The starting design is a 63-residue minibinder that lays its strands and a connecting loop against a helical surface and a nearby loop of its target, a bacterial short-chain dehydrogenase. All structures here are computed, and each effect reflects how a structure prediction model rates the interface, with nothing measured.

Target sequence: MEILINNAGHGLQGSFLGTSVQSTLDMVQLDIASLTVMTRLFGADMRQRGHGRILLVASLLALWGVEDMAVYGASKAYVLRLGDALHREFKRDGVTVTSLCPGMSNTGFAQAAQQKITLGLKLAMMQPAPVVRAGIRALHKGRISIVPGLGNKIGAAIIWATPRWLHQGFFARVMNG

Starting binder: DHLRAPIDSPARVPIFEFDEDGFVVRMDIRPYDGSPVPVRPGSLVVIYDEKTDRILAHMRRPN

Here is the predicted structure of the unmutated complex.
């Protein structure tokens, strides 16, 4: 059995206090709770069967504190951390867990999040189909995670190699313009 | 388009609804009484047995 869990989908760009309490709760419910429940239920079933593949959709935005997308970025950090832990827990049970970390895609996500598209963001964006194919290939290879796209890989490597206090200024400028 | 499973212990029915892009827009978890559960277009319905920690049945229906 193979399952793609893409349950944390819509980000809202806006200040934390400028977002209603209900919208915040809805995002947490959809981005965290639904993914967790699906992963828990199908993971247990796959473990008992002795095989399975779970692809979790995180985000490049999981890698730092994203101003004006605080809850979305935090929810994607949750997904990435969960995927890393379950990759190790499930591996001996014949269950592969892979986290897909896409950057911004050239779909409706940027418009729905009301995010400015900067030159740096345009260079990092990918179409959805190549992103999903990269995730599925990484899943079949048993990798812990995949960052599709060369620009996104470079950006992720820089974030990973730099201290957290540097993340806010530089990457906020790339996302906000 | 209905989902059912035999039960011999407490069971739950997680229901997930998806939008056109495949993102979850609603989740609900209901008790399962043995009656067939309707599976709406754009949803995933799971029947889960709490005692055995197993999925008894599941169905995803596209939009």
């Amino acid at each position: 059995m193979e399952i793609l869990i893409n349950n944390a989908g819509h980000g809202l760009q806006g200040s934390f206090l400028g977002t209603s309490v209900q919208s915040t709760l809805d995002m947490v419910q959809l981005d965290i709770a639904s993914l967790t429940v699906m992963t828990r239920l199908f993971g247990a079933d796959m473990r008992q069967r002795g095989h399975g593949r779970i692809l979790l959709v995180a985000s490049l935005l999981a890698l730092w504190g994203v101003e004006d997308m605080a809850v979305y970025g935090a929810s994607k950090a949750y997904v990435l951390r969960l995927g890393d832990a379950l990759h190790r827990e499930f591996k001996r049970d014949g269950v592969t867990v892979t986290s897909l970390c896409p950057g911004m895609s050239n779909t409706g996500f940027a418009q729905a999040a009301q995010q400015k598209i900067t030159l740096g963001l345009k260079l990092a964006m990918m179409q959805p189909a190549p992103v999903v194919r990269a995730g599925i290939r990484a899943l079949h290879k048993g990798r812990i995670s995949i960052v599709p796209g060369l620009g996104n890989k470079i950006g992720a490597a820089i974030i990973w190699a730099t201290p957290r206090w540097l993340h806010q200024g530089f990457f906020a400028r790339v996302m906000n313009g | 388009d209905h989902l059912r499973a035999p039960i011999d212990s407490p069971a739950r029915v997680p229901i997930f609804e998806f939008d056109e892009d495949g993102f979850v827009v609603r989740m609900d978890i209901r008790p399962y009484d043995g009656s067939p559960v309707p599976v709406r277009p754009g949803s995933l319905v799971v029947i889960y047995d709490e005692k055995t920690d197993r999925i008894l049945a599941h169905m995803r229906r596209p939009n």

Binder residues P14, F16, F18, V24 and M27, on the first two strands, cover the largely nonpolar patch of target A33, S34, V37, M38 and L41. Binder V46, Y48, I55 and H58 gather around target L41 and F42. On one side, binder D19 and F23 meet the target loop around H10. On the other, the binder loop from T52 to I55 makes polar contacts with target R40, D45 and Q48. Each round changes the parent, meaning the best binder so far.

Q: Binder P14, on the first strand, rests on target L41, while R54, in the binder loop, lies against target Q48 and hydrogen-bonds to it. What do P14->M and R54->E do together?

A: They are predicted to weaken binding, so the parent stays. The binder shifts: M14 meets target V37, E54 only grazes target Q48, and binder F18 and M27 lose contacts with the helical patch. That disturbed packing may explain the loss, though either change could cause it.

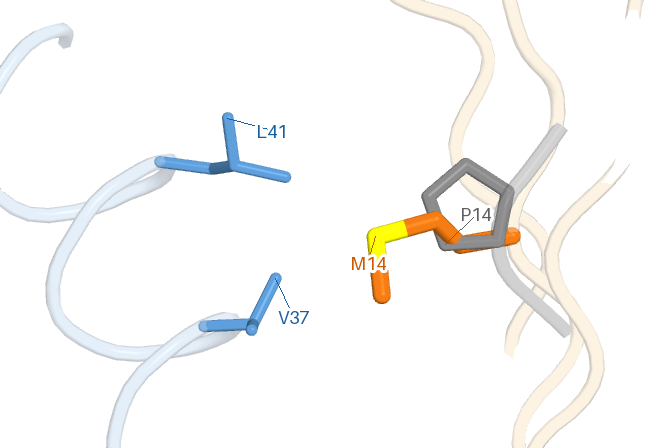
P14->M near target V37 and L41, with the old side chain gray, the new one orange and target residues blue. Here and below, any dashes link polar atoms that lie close in one sampled model; a bond that most other predictions lack is treated as absent in the text.

Q: On the first strand, binder F16 covers target S34, V37 and M38, and binder D19 hydrogen-bonds to target H10. What follows from F16->M with D19->Q?

A: The pair is predicted to weaken binding greatly and is dropped. The model cannot place the variant reliably, so there are no new contacts to read. Losing a broad, rigid ring may matter, as may losing the aspartate.

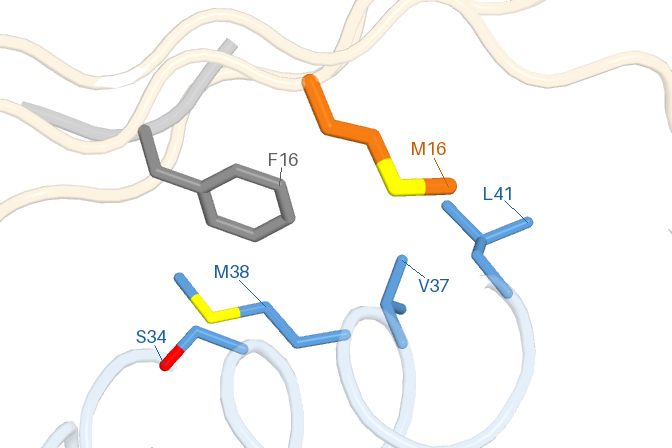
F16->M beside target S34, V37, M38 and L41.

Q: Binder F23, on the second strand, lies along target A8, G9 and H10, close to where binder D19 makes its hydrogen bond. How do D19->N and F23->Y fare?

A: Predicted binding is much weaker, and the parent stands. No dependable arrangement emerges. Both changes nearly preserve shape, one removing a charge and the other adding a hydroxyl, which suggests that similar shape is not enough beside this target loop.

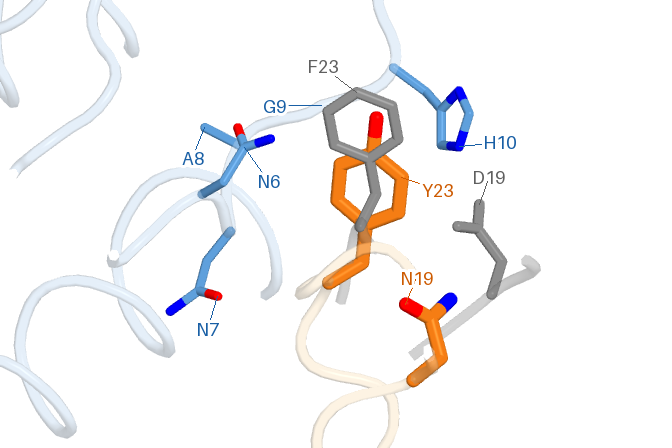
F23->Y and D19->N with target N7, A8, G9 and H10.

Q: Binder S9 sits in a loop with no steady target contact, and binder H58, on the fourth strand, touches target F42. What happens with S9->G and H58->Y?

A: This round is predicted to strengthen binding, and both changes enter the parent. G9 still has no steady partner, while Y58 reaches target M1 as well as F42. Hydrogen bonds from the backbone of binder T52 and I55 to target Q48 and D45 disappear. The larger ring plausibly covers more nonpolar surface, although a contribution from glycine cannot be excluded.

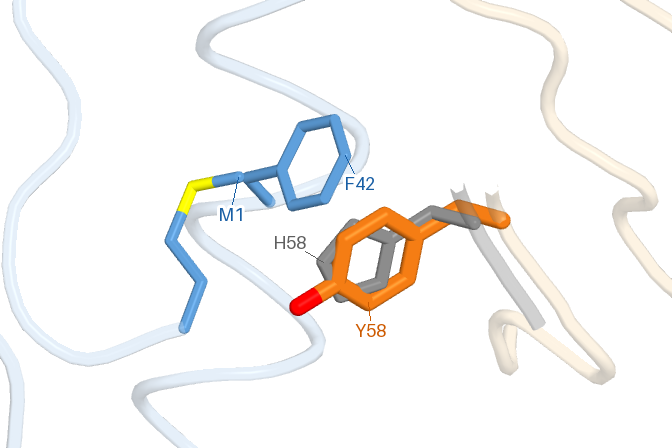
H58->Y beside target M1 and F42.

Q: In this parent, binder F23 rests against target N7, A8 and G9. What does F23->T do alone?

A: It is predicted to strengthen binding and is carried forward. T23 hydrogen-bonds to target N7 and fits along the target loop from N7 to H10, while binder V24 gains a backbone-to-backbone hydrogen bond with target G9. Threonine is small, polar and well suited to strands, so it probably lets the two backbones approach and pair.

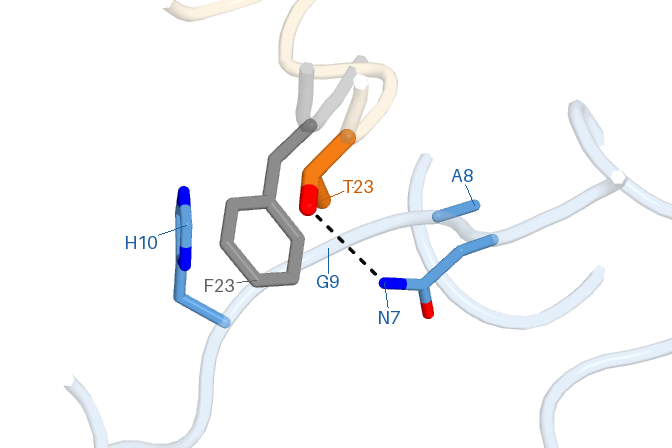
F23->T with target N7, A8, G9 and H10.

Q: Binder F16 now contacts target S34 and M38, and binder Y48, on the third strand, leans on target L41. What comes of F16->Y with Y48->F?

A: Together they are predicted to weaken binding sharply, and neither is kept. The variant has no reliable placement. One ring gains a hydroxyl and the other loses one, but this round cannot show which matters.

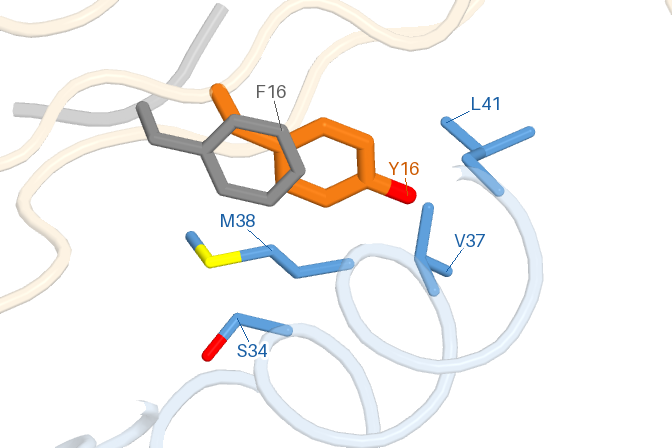
F16->Y near target S34, V37, M38 and L41.

Q: Binder V46, on the third strand, touches target F42. Binder Y58 touches target F42 and M1 and hydrogen-bonds to the latter's backbone. What is the effect of V46->Y and Y58->M?

A: A large loss of binding is predicted, leaving the parent in place. The model finds no convincing fit. Tyrosine may crowd the space that valine fills, and methionine cannot donate the hydrogen bond that Y58 offers.

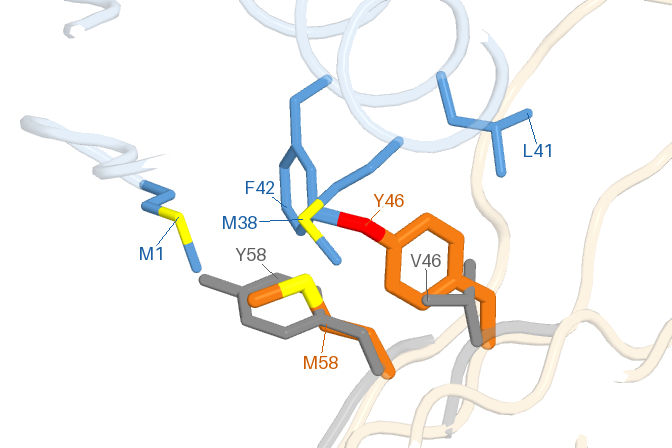
Y58->M and V46->Y with target M1, M38, L41 and F42.

Q: Binder D19 now only brushes target H10, while binder M27, on the second strand, lies across target A33, S34 and V37. How about D19->L with M27->E?

A: These changes are predicted to weaken binding severely and are discarded. Where the binder sits becomes uncertain. Burying a charged glutamate against a mostly nonpolar patch is a likely cost, though the leucine may contribute.

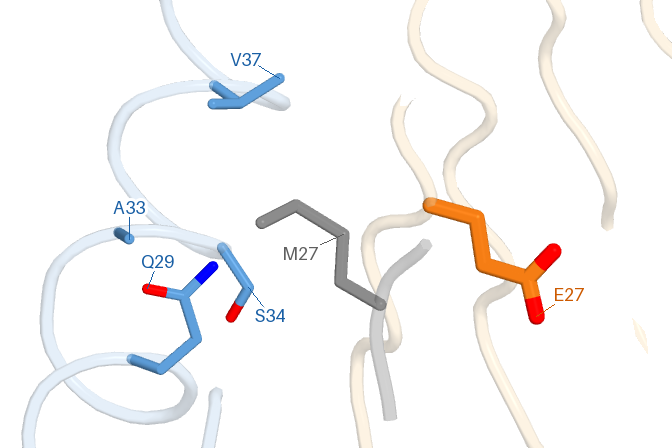
M27->E beside target Q29, A33, S34 and V37.

Q: Binder F16 sits on target S34 and M38, and binder V25, on the second strand, skims target H10 and L30. What do F16->Y and V25->K bring?

A: The combination is predicted to weaken binding, so the parent remains. Y16 keeps the ring's contacts and adds a hydrogen bond to the backbone of target M38, while K25 just reaches target L30. These contacts do not explain the loss, although in general a new hydrogen bond need not repay the cost of taking a polar group out of water.

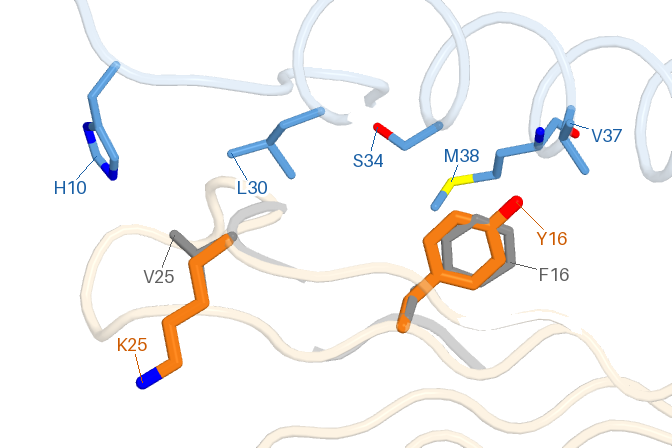
F16->Y and V25->K with target H10, L30, S34, V37 and M38.

Q: Binder F18, on the first strand, presses on target M38, and I55, in the binder loop, meets target L41, F42 and D45. What results from F18->W and I55->V?

A: Binding is predicted to weaken greatly, and the pair is set aside. W18 has no steady contact, and V55 keeps target L41 and F42 but loses D45. Binder V24 also loses its backbone bond to target G9, and binder T23 and L44 come away from target A8 and F42, respectively. A bulkier ring, a shorter loop side chain or both may unsettle the wider fit.

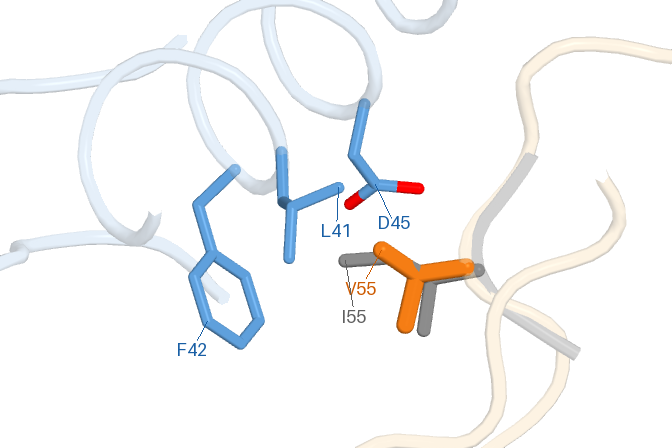
I55->V near target L41, F42 and D45.

Q: Binder D19 makes only glancing contact with target H10. What does D19->T do by itself?

A: The change is predicted to weaken binding and is not kept. T19 has no steady target contact. Aspartate's charge, or its ability to accept a hydrogen bond from the histidine, may be worth more than its light contact suggests.

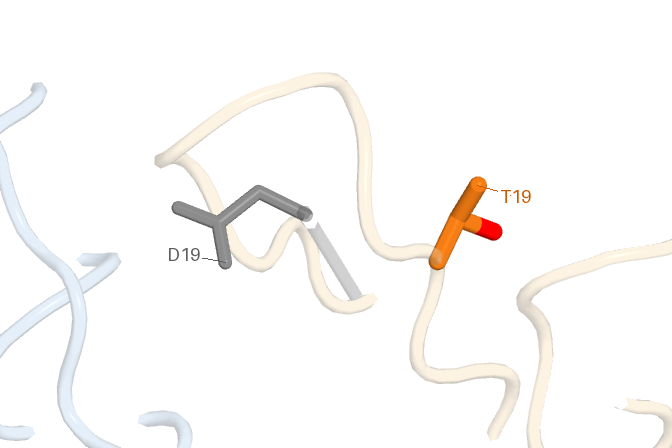
D19->T on the binder, with no target residue close enough to be drawn.

Q: Binder V24, on the second strand, touches target A8 and pairs its backbone with target N7 and G9. What happens with V24->L?

A: This single change is predicted to weaken binding drastically, and valine stays. The model no longer settles on a bound position. Valine branches close to the backbone and favors a strand, so the longer leucine may crowd the site or disturb the pairing.

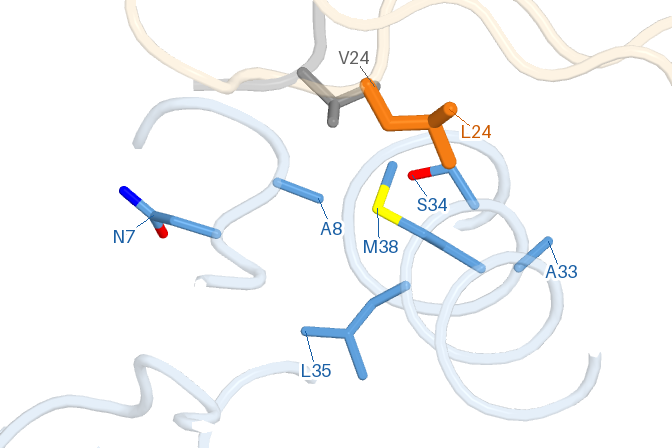
V24->L among target N7, A8, A33, S34, L35 and M38.

Q: Binder F16 covers target S34 and M38, and binder M27 covers target A33, S34 and V37. How do F16->I and M27->A turn out?

A: The prediction is for far weaker binding, so the parent continues. No trustworthy complex appears. Both replacements are nonpolar but smaller, and they may leave gaps over the helical patch.

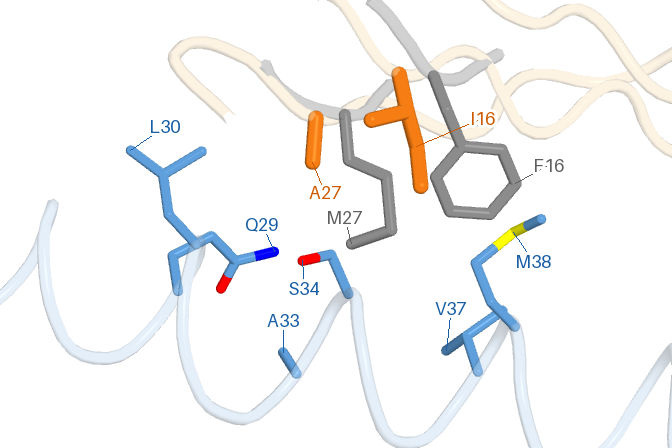
M27->A and F16->I with target A33, S34, V37 and M38.

Q: In the binder loop, D53 forms a salt bridge with target R40, and R54 rests on target Q48. What follows from D53->Y and R54->K?

A: They are predicted to weaken binding by a wide margin and are left behind. Y53 lies on target L41, K54 hardly reaches target Q48, and the binder shifts. Binder P14, F18 and V24 lose their packing with target L41, M38 and A8, respectively. The salt bridge may help position the binder, although the two changes are not separated.

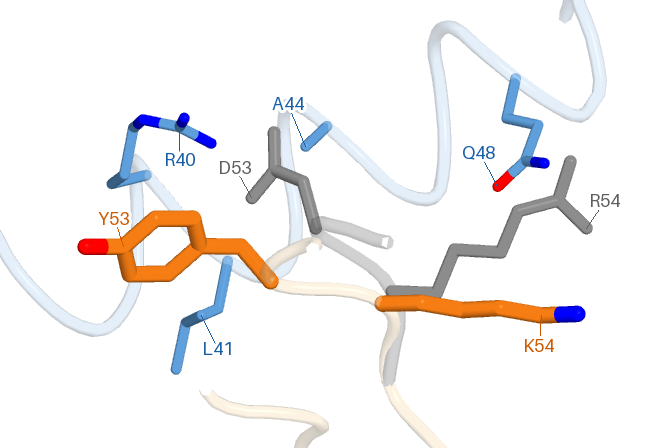
D53->Y and R54->K near target R40, L41, A44 and Q48.

Q: Binder P14 lies against target L41, and binder R54 against target Q48. What is the effect of P14->V with R54->Q?

A: The pair is predicted to strengthen binding and joins the parent. V14 lightly touches target V37 and L41, and Q54 grazes target Q48, so the contacts offer no clear explanation. Valine may suit the strand better than proline, but neither change can take the credit alone.

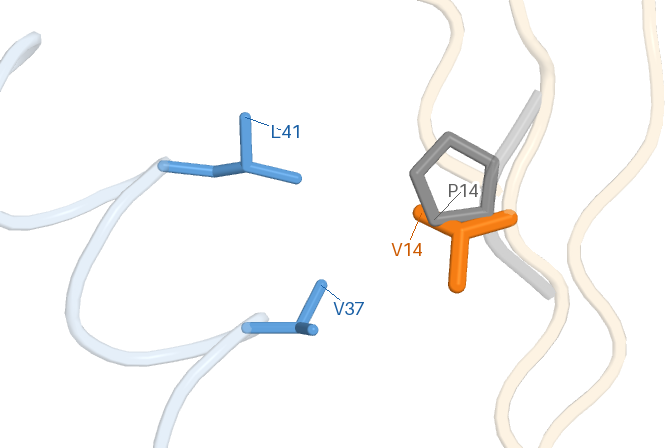
P14->V beside target V37 and L41.

Q: Binder F16 contacts target S34 and M38, while binder I55 now contacts target L41 and F42. What comes of F16->L and I55->V?

A: This round is predicted to weaken binding greatly, and the parent holds. L16 keeps only target M38, while V55 retains both partners. Binder V14 and V46 pick up target M38, and binder M27 trades target V37 for Q29, but binder F18 and T23 lose packing with target M38 and N7. The smaller side chains seem to prompt a less favorable fit.

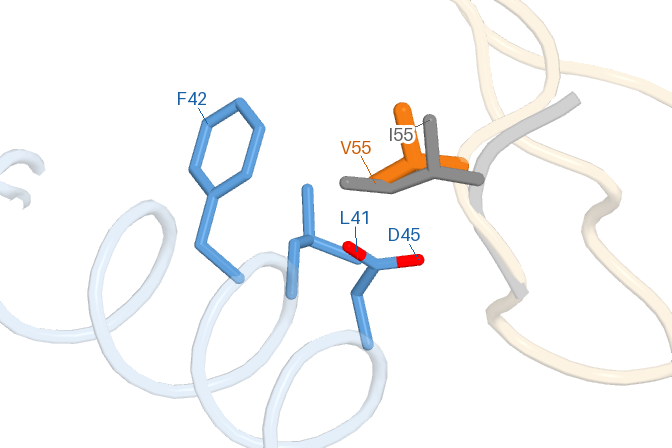
I55->V with target L41, F42 and D45.

Q: With the ring of binder F16 lying on target S34 and M38, what does F16->M do alone?

A: It is predicted to weaken binding, so phenylalanine is retained. M16 touches the same residues, and binder V14 and M27 gain packing with target V37 and Q29. However, binder F18 leaves target M38, and binder T23 loses packing with target N7 and A8. The rigid ring may support its neighbors in a way that a flexible chain does not.

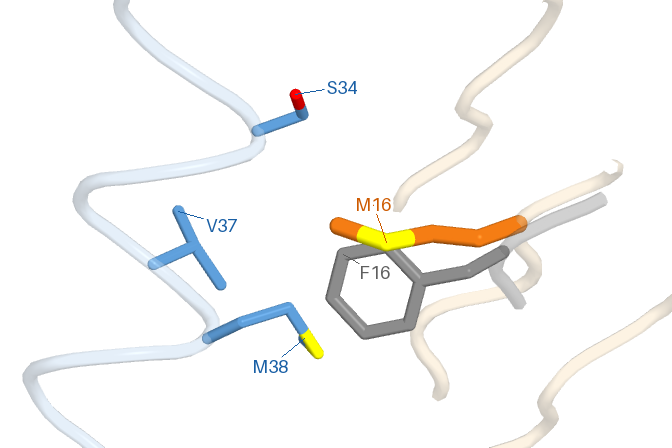
F16->M near target S34, V37 and M38.

Q: Binder M27 spans target A33, S34 and V37, and binder V46 meets target F42. How do M27->H and V46->K fare?

A: Modelled binding falls steeply, and neither change survives. The variant cannot be placed with confidence. Both changes bring polar groups to largely nonpolar surfaces, probably without partners to replace the water they would shed.

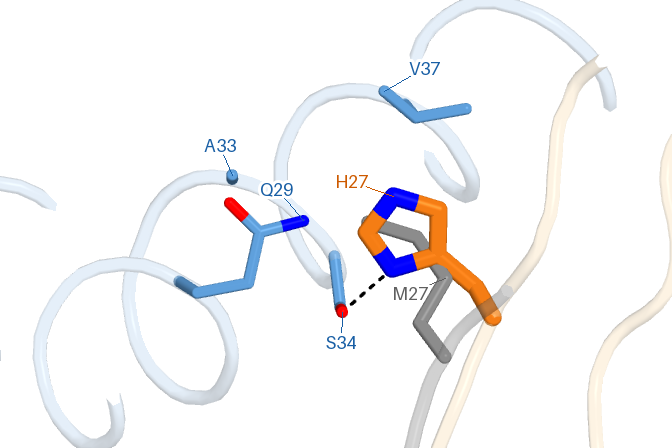
M27->H beside target Q29, A33, S34 and V37.

Q: Binder D53 pairs its charge with target R40. What happens with D53->E?

A: Predicted binding is essentially unchanged, and the parent keeps aspartate. E53 preserves the salt bridge, and binder V14 gains packing with target V37. The loop appears to accommodate either length of acidic side chain.

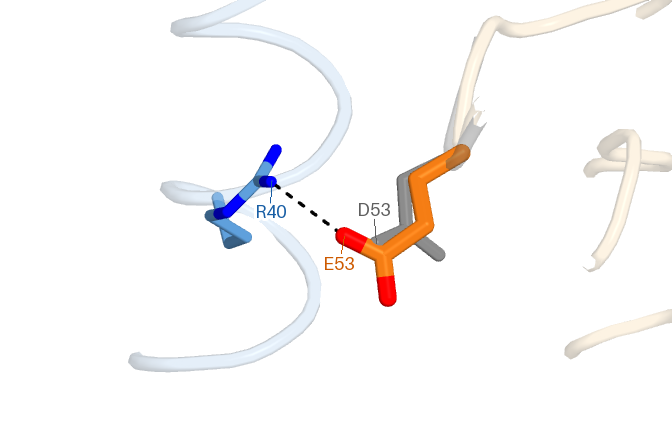
D53->E with target R40.

The best design overall carries S9->G, P14->V, F23->T, R54->Q and H58->Y. It is predicted to bind far more strongly than the start, with a confidently modelled interface.

Final binder: DHLRAPIDGPARVVIFEFDEDGTVVRMDIRPYDGSPVPVRPGSLVVIYDEKTDQILAYMRRPN

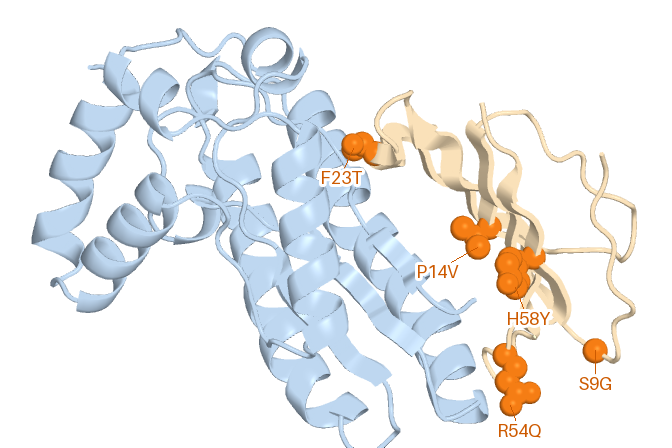
The whole final complex, with the target pale blue, the binder pale orange and side chains that differ from the start shown as orange spheres.

The predictions favor a binder that covers the target's helical patch with closely fitted nonpolar side chains. Binder F16 and F18 lie over target M38, binder M27 and I29 over target V37, and binder L44, V46, Y48 and I55 around target L41 and F42. Phenylalanine is preferred to methionine at binder position 16, and every paired change that replaces it also loses ground. Tyrosine at 58 extends the cover to target M1, although its support, like that for binder G9, V14 and Q54, comes only from paired changes.

At the edges, the predictions favor specific polar contacts. Threonine at binder position 23 and valine at 24 suit backbone pairing with target N7 and G9, and aspartate at 19 offers a hydrogen bond to target H10. Either aspartate or glutamate at 53 serves target R40.

The clearest things to avoid, each tested alone, are leucine at binder position 24, methionine at 16 and threonine at 19. With less certainty, the paired rounds argue against charged or polar side chains at 27 and 46, smaller ones at 16, 27 and 55, extra bulk at 18 and 46, and loss of the acid at 53.